# A nanobody on the helical face of an LMP repeat protein

The surface this nanobody covers is a largely helical stretch near the C-terminal end of its target, a bacterial LMP repeated region family protein, or possibly one domain of it. Acidic side chains lie there among hydrophobic ones, and all three CDR loops make contact.

Target sequence: AEQLVTQLTTDDNKYQQIKETLETEVAAAKADVPADNPTKENYKSATEKLTAAITKATEAKKAIDQEIAEFEEAKNSYN

Starting nanobody: QVQLQESGGGLVQAGGSLRLSCAASGRTISDYHMGWFRKAPGKEREFVAAILRLSGATYYADSVKGRFAFSRDNAKNTVYLQMNSLKPEDTAVYYCVAMEITRRSPTSLEIIDYWGQGTQVTVSS

Predicted structure:
């Protein structure tokens, strides 16, 4: 998750909404594991939420990268 | 079908500022790449600026970089072009555009665009 957050952090903030959503969802996943007496079900729930959050952020980043590439291609093909 | 209405044009002295607005109806601007183009008499229509749908990435023609700033307000379904340090060569009709870009093949894109009626900007020396 932290490696993906790093990839989503850019000077132009083009991934900022994805980054904020990921961070919120990671925090929610962590909240499923209490500090006292965590259960196997607590860890399973947290893992499922984290995996879903990472997948969602990865697909959203791919969509942004694709839109930027397509827009740049559209500009070039008119010339 | 999206409908676009520009406003904010007018007469301004060189060095001055104007803020153009483009209000959309019928569909939300979050579905489109948004852009500004301009047409001056005797010249071809030229690209001025764009803001992309998902990323919010902005693009500017070299002639306006550093002087113009494009922004989007999804809540008001409106985009803005802040124009500073205006020059007589900025005189033109400015058009707001909503653009759909769809990949049809590895080598081809389909572009569908929707245009406003335009707003006149005149910069006097």
């Amino acid at each position: 998750a932290e490696q993906l957050v790093t990839q989503l952090t850019t000077d132009d903030n083009k991934y900022q909404q994805i980054k904020e959503t990921l961070e919120t969802e990671v925090a929610a996943a962590k909240a499923d594991v209490p500090a006292d007496n965590p259960t196997k079900e607590n860890y399973k729930s947290a893992t499922e939420k984290l995996t879903a959050a990472i997948t969602k952020a990865t697909e959203a980043k791919k969509a942004i990268d694709q839109e930027i590439a397509e827009f740049e291609e559209a500009k070039n093909s008119y010339n | 079908q999206v409908q676009l209405q520009e406003s904010g044009g007018g007469l301004v002295q060189a060095g001055g500022s104007l803020r153009l607005s483009c209000a959309a109806s019928g569909r939300t601007i979050s579905d489109y790449h948004m852009g500004w183009f301009r047409k001056a008499p005797g010249k071809e229509r030229e690209f001025v600026a764009a803001i992309l749908r998902l990323s919010g990435a902005t693009y500017y023609a070299d002639s306006v970089k550093g002087r113009f700033a494009f922004s989007r307000d999804n809540a008001k379904n409106t985009v803005y072009l802040q124009m500073n340090s205006l020059k007589p060569e900025d005189t033109a009709v400015y058009y707001c555009v909503a653009m759909e870009i769809t990949r049809r093949s590895p080598t081809s894109l389909e572009i569908i665009d929707y245009w406003g009626q335009g707003t006149q900007v005149t910069v006097s020396s």

Numbering runs sequentially along each chain rather than following an antibody scheme. All structures here are models, and every effect on binding comes from a calculation, not an experiment. Each variant is built on, and compared with, the working design, initially the starting nanobody. Mutations are always in the nanobody.

## The acidic stretch and the tyrosine beyond it

The first variant is R53L+G56S+L109N. In CDR2, Arg53 and Gly56 only graze the target's Glu67, while Leu109 in CDR3 rests against its Glu70, Glu73 and Ala74. The variant is a far poorer predicted binder, with no reliable placement on the target. Polar asparagine may be a poor cover for Ala74 and the glutamates' carbon stems, though the CDR2 mutations could also be responsible.

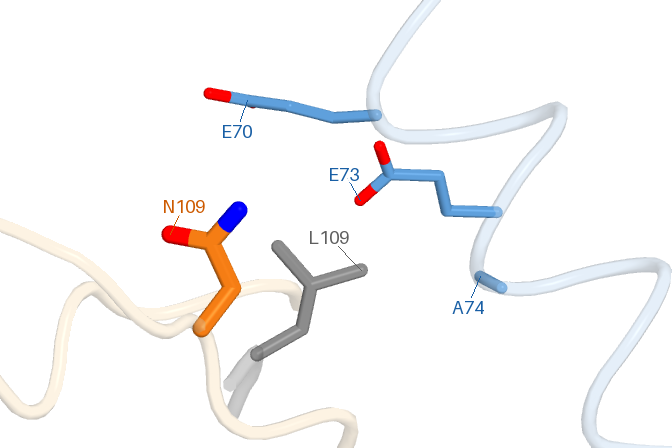
L109N beside Glu70, Glu73 and Ala74, with the old side chain in gray, the new one in orange and target residues in blue. The close-ups each come from a single predicted structure, whose polar contacts are dashed; the description keeps to bonds found in a majority of the models.

In H33Q+P106S+I111E, His33 of CDR1 starts against the target's Glu67, Pro106 has no lasting contact, and Ile111 of CDR3 touches the target's Ala74 and Tyr78. This combination outperforms in silico and becomes the working design. Gln33 and Glu111 hydrogen-bond to Glu67 and Tyr78, respectively, while still lying against them; Ser106 remains uninvolved. The nanobody's Phe47 also gains contact with the target's Lys75 and Tyr78, and its Tyr59 with Lys75. The added hydrogen bonds plausibly help, though no mutation is tested alone.

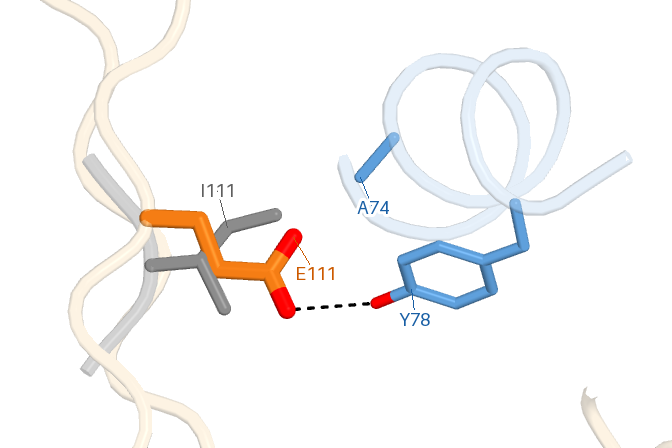
I111E next to the target's Ala74 and Tyr78.

R103G+E111Y replaces two CDR3 residues: Arg103, which forms salt bridges with the target's Glu70 and Glu73, and Glu111, the partner of its Tyr78. The result comes out far behind in the prediction, and its position is uncertain. Glycine cannot pair with the acids, and tyrosine may be too bulky beside Tyr78.

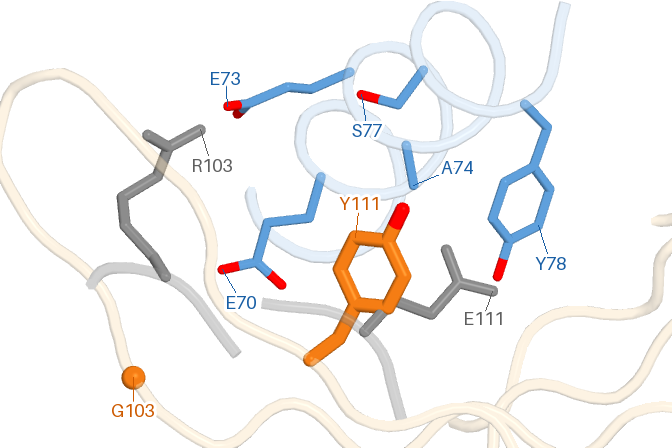
R103G and E111Y near the target's Glu70, Glu73, Ala74 and Tyr78.

## The central phenylalanine and the periphery

R53Y+Y59F+I101N alters Arg53, at the fringe of the target's Glu67, and two residues touching its Phe71. Tyr59 also meets Lys75 and hydrogen-bonds to Glu72, and Ile101 also covers Ala74. The variant is expected to be a much weaker binder, and no dependable complex emerges. Likely costs are the missing tyrosine hydroxyl and a polar amide facing a hydrophobic patch.

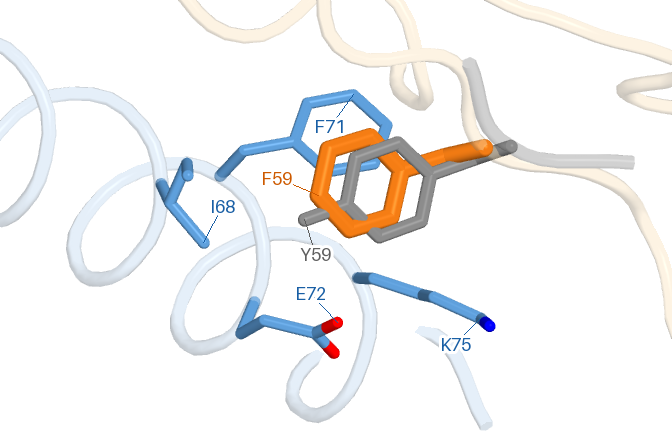
Y59F among the target's Ile68, Phe71, Glu72 and Lys75.

T28S+D113N changes Thr28 in CDR1 and Asp113 in CDR3, neither in regular contact with the target. It is a better predicted binder and is carried forward as the working design. The new residues also stay off the target, but the framework now engages the target's Asn79: Glu44 and the backbone of Arg45 hydrogen-bond to it, and Glu46 lies against it. The effect seems indirect, perhaps through loop shape or reduced negative charge near an acidic target.

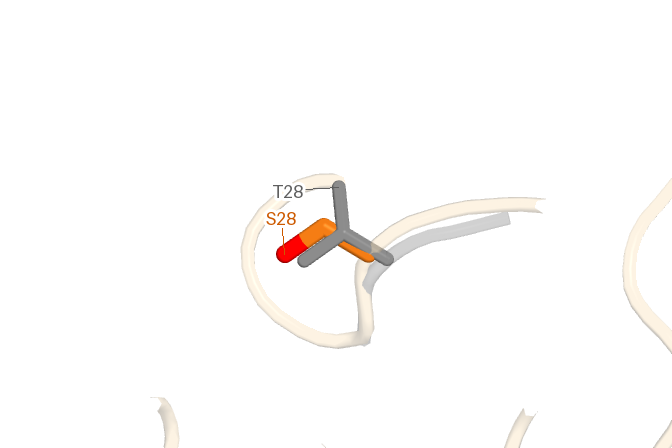
T28S, with no target residue close enough to be drawn.

Ala57 in CDR2 and Glu110 in CDR3, changed in A57T+E110R, likewise lack persistent contacts. Predicted binding is essentially unchanged, so the working design stays. Thr57 just brushes the target's Lys14 and Ile68, Arg110 finds no partner, and the backbone of the nanobody's Arg53 loses a hydrogen bond it has been making to Glu67. These small shifts may cancel, or simply matter little.

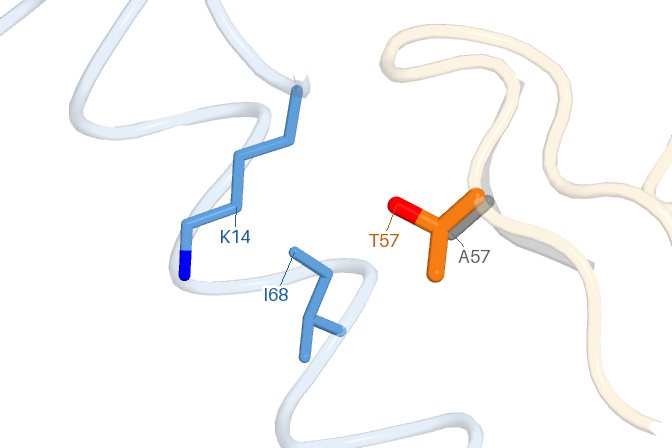
A57T near the target's Lys14 and Ile68.

## CDR2 and its neighbors

S55H+E111W involves both ends of the site. Ser55 sits against the target's Ile64 and hydrogen-bonds to its Glu67 through side chain and backbone, while Glu111 holds its Tyr78. The variant underperforms badly in silico and cannot be placed with confidence. Histidine may crowd a space suited to serine, and tryptophan, like tyrosine earlier, may fit poorly at 111.

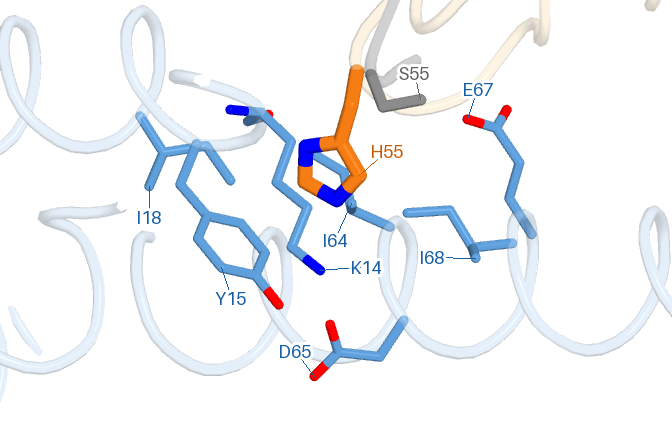
S55H, laid onto the earlier design's pose, near the target's Ile64, Glu67 and Ile68.

The chemically closer replacements in S55D+I101V+R103K affect Ser55 at the target's Glu67, Ile101 over its Phe71 and Ala74, and Arg103 between its Glu70 and Glu73. The prediction puts this variant far behind, without a trustworthy binding mode. Aspartate would set one negative charge against another, valine offers less hydrophobic surface, and lysine lacks arginine's broad guanidinium group for spanning two acids. Any of these could contribute.

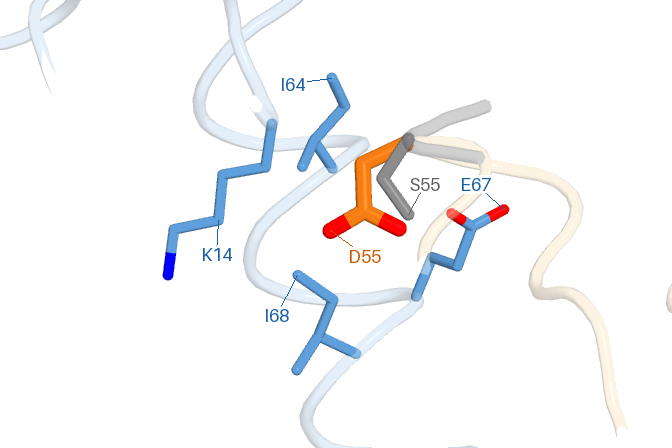
S55D, overlaid on the earlier design's pose, beside the target's Ile64, Glu67 and Ile68.

T58I+E110R pairs the Glu110 mutation with one at Thr58 in CDR2; neither original residue holds on to the target. It performs about equally in silico and is not kept. Both replacements stay clear of the interface, although the nanobody's Leu54 picks up the target's Ile64. Added positive charge at 110 again brings no evident benefit, presumably because it has no partner.

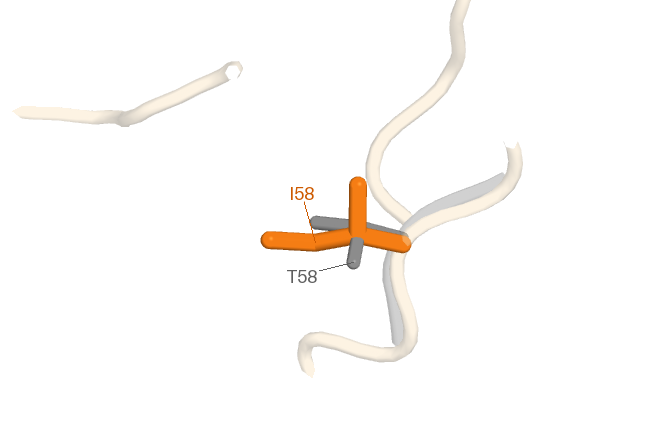
T58I, with no target residue near enough to show.

In L54K+Y59K, lysine replaces Leu54, which lies against the target's Ala63 and Glu67 with a backbone hydrogen bond to the latter, and Tyr59, which spans its Phe71, Glu72 and Lys75. A much weaker binder is expected, and the model settles on no convincing arrangement. Despite the nearby acids, positive charge probably cannot make up for the lost leucine and aromatic surfaces.

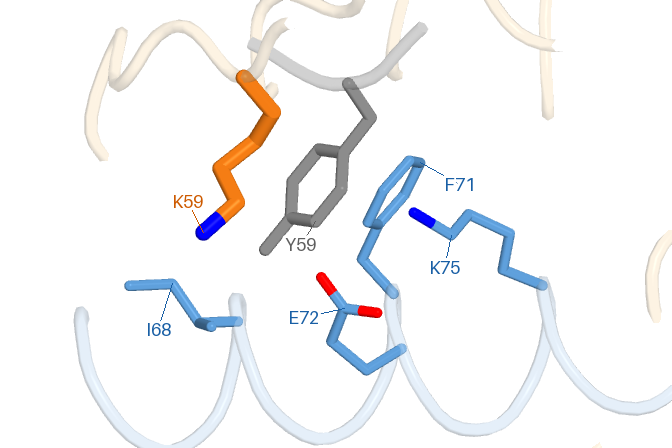
Y59K facing the target's Phe71, Glu72 and Lys75.

## Along the helix to the C-terminus

Q33Y+L109P+E111G replaces Gln33 and Glu111, hydrogen-bonded to the target's Glu67 and Tyr78, along with Leu109, which covers its Glu70, Glu73 and Ala74. This is a far poorer predicted binder whose orientation is unresolved. Proline and glycine may distort CDR3 while stripping away contact surface, and tyrosine may not reproduce glutamine's bond.

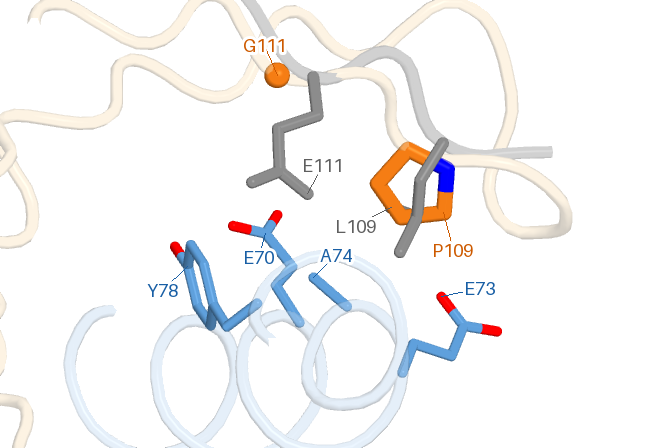
L109P and E111G opposite the target's Glu70, Glu73, Ala74 and Tyr78.

L54Q+Y59F+I101F revisits Leu54 at the target's Ala63 and Glu67, Tyr59 at its Phe71, Glu72 and Lys75, and Ile101 at its Phe71 and Ala74. The variant underperforms by a wide margin in silico. Here the modelled contacts can be read: Gln54 retains Glu67, backbone bond included, but loses Ala63. Phe59 gives up Lys75 and the hydrogen bond to Glu72, while Phe101 touches the same partners as isoleucine. Framework residues Arg45, Glu46 and Phe47 also lose their hold on Asn79, suggesting that central changes can unsettle the edge of the interface.

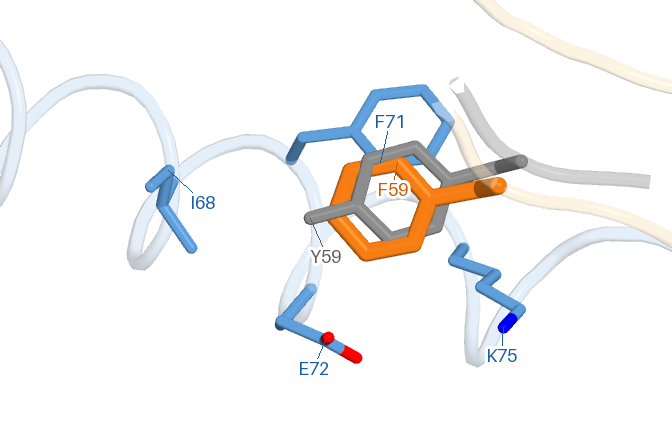
Y59F with the target's Phe71, Glu72 and Lys75.

R103Y+T107F puts aromatic rings in place of Arg103, salt-bridged to the target's Glu70 and Glu73, and Thr107, which only skims Glu73. It comes out far behind in the prediction, with no credible docked structure. Neutral rings cannot form salt bridges, which probably matters, although the earlier lysine variant hints that charge alone may not suffice.

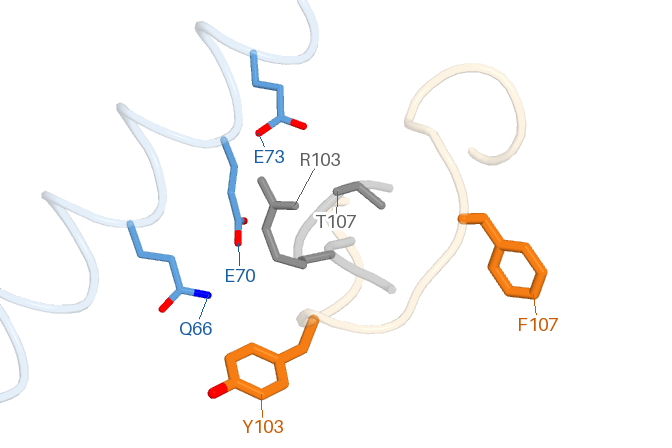
R103Y and T107F, superimposed on the earlier design's pose, near the target's Gln66, Glu70 and Glu73.

S28T+Q33H+E111I restores three starting residues, replacing the noncontacting Ser28 and the partners of the target's Glu67 and Tyr78, Gln33 and Glu111. The variant is expected to be a much weaker binder. His33 touches Glu67 and Phe71, Ile111 touches Ala74 and Tyr78, and Thr28 stays away, but both hydrogen bonds are gone. The contacts from framework residues 44 to 46 to Asn79 also disappear although Asn113 remains, so D113N alone does not secure them. The pattern supports polar partners at 33 and 111 without separating their contributions.

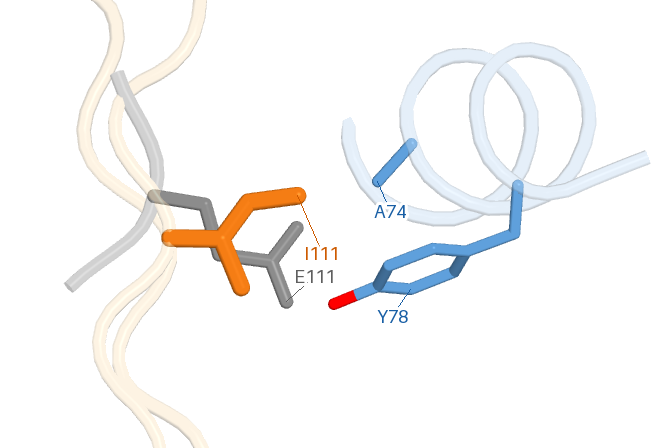
E111I beside the target's Ala74 and Tyr78.

## Hydrophobic contacts in CDR2 and CDR3

L52R+R53K+L109Y changes Leu52, nestled among the target's Glu67, Ile68 and Phe71; Arg53, whose backbone bonds to Glu67; and Leu109, lying over the target's Glu70, Glu73 and Ala74. In silico it underperforms severely, leaving its placement in doubt. Arginine would push a charge into a largely hydrophobic spot, and tyrosine may not fit leucine's footprint.

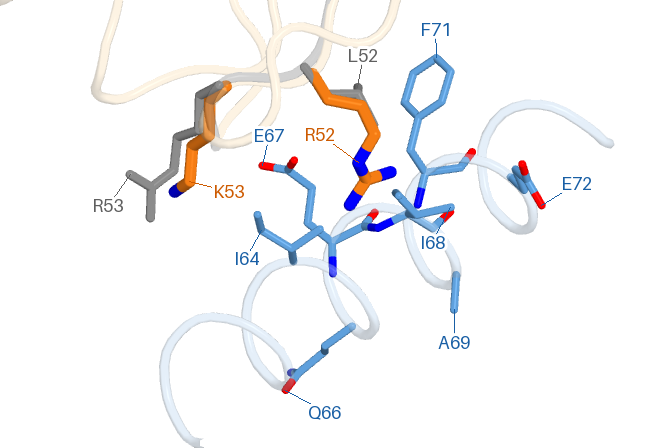
L52R and R53K, placed on the earlier design's pose, near the target's Glu67, Ile68 and Phe71.

L54E+I101N+L109G exchanges Leu54 at the target's Ala63 and Glu67, Ile101 at its Phe71 and Ala74, and Leu109 at its Glu70, Glu73 and Ala74. The outcome is a much poorer predicted binder with no well-defined complex. Losing so much hydrophobic surface is a likely cause, and Glu54 may additionally repel Glu67.

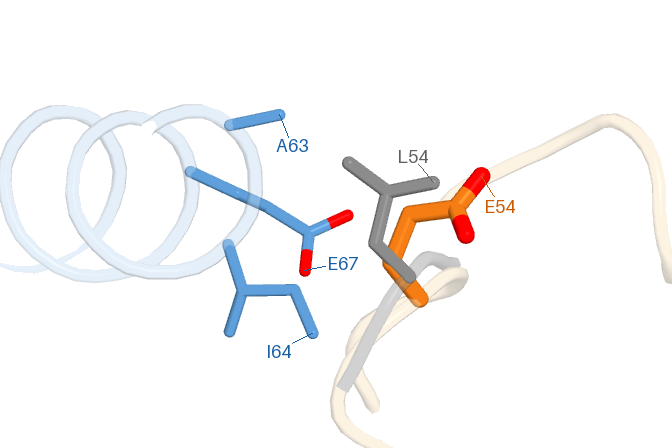
L54E next to the target's Ala63, Ile64 and Glu67.

## What this surface asks of a binder

The best design overall carries T28S+H33Q+P106S+I111E+D113N. It is expected to be a much stronger binder than the starting nanobody, though its modelled interface is only moderately confident.

Final nanobody: QVQLQESGGGLVQAGGSLRLSCAASGRSISDYQMGWFRKAPGKEREFVAAILRLSGATYYADSVKGRFAFSRDNAKNTVYLQMNSLKPEDTAVYYCVAMEITRRSSTSLEEINYWGQGTQVTVSS

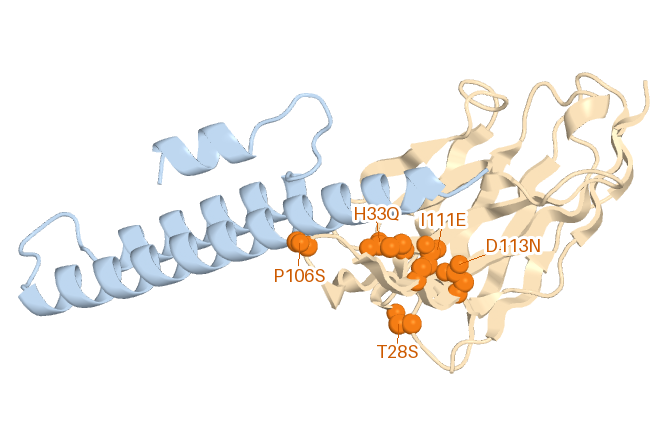
The whole final complex, with the target in pale blue, the binder in pale orange and side chains that differ from the start as orange spheres.

The predictions favor a hydrophobic center bordered by well-matched polar groups. The target's Phe71 is surrounded by the nanobody's Phe47, Ala50, Leu52, Tyr59, Met99 and Ile101, while Leu54 and Leu109 cover its Ala63 and Ala74. Branched aliphatic side chains are preferred at 52, 54, 101 and 109.

Among the target's polar residues, Glu67 is best served by Gln33, a small Ser55 and the CDR2 backbone, Glu72 by Tyr59's hydroxyl, Glu70 and Glu73 by Arg103, and Tyr78 by Glu111. Framework residues 44 to 47 extend the interface to Asn79.

The predictions argue against acids beside Glu67, charged or polar replacements for the hydrophobic contacts, large rings at 55 or 111, and glycine or proline at CDR3's contact positions. Positions 57, 58 and 110 appear tolerant of the changes tried. Because every variant combines mutations, these preferences for individual positions remain inferences.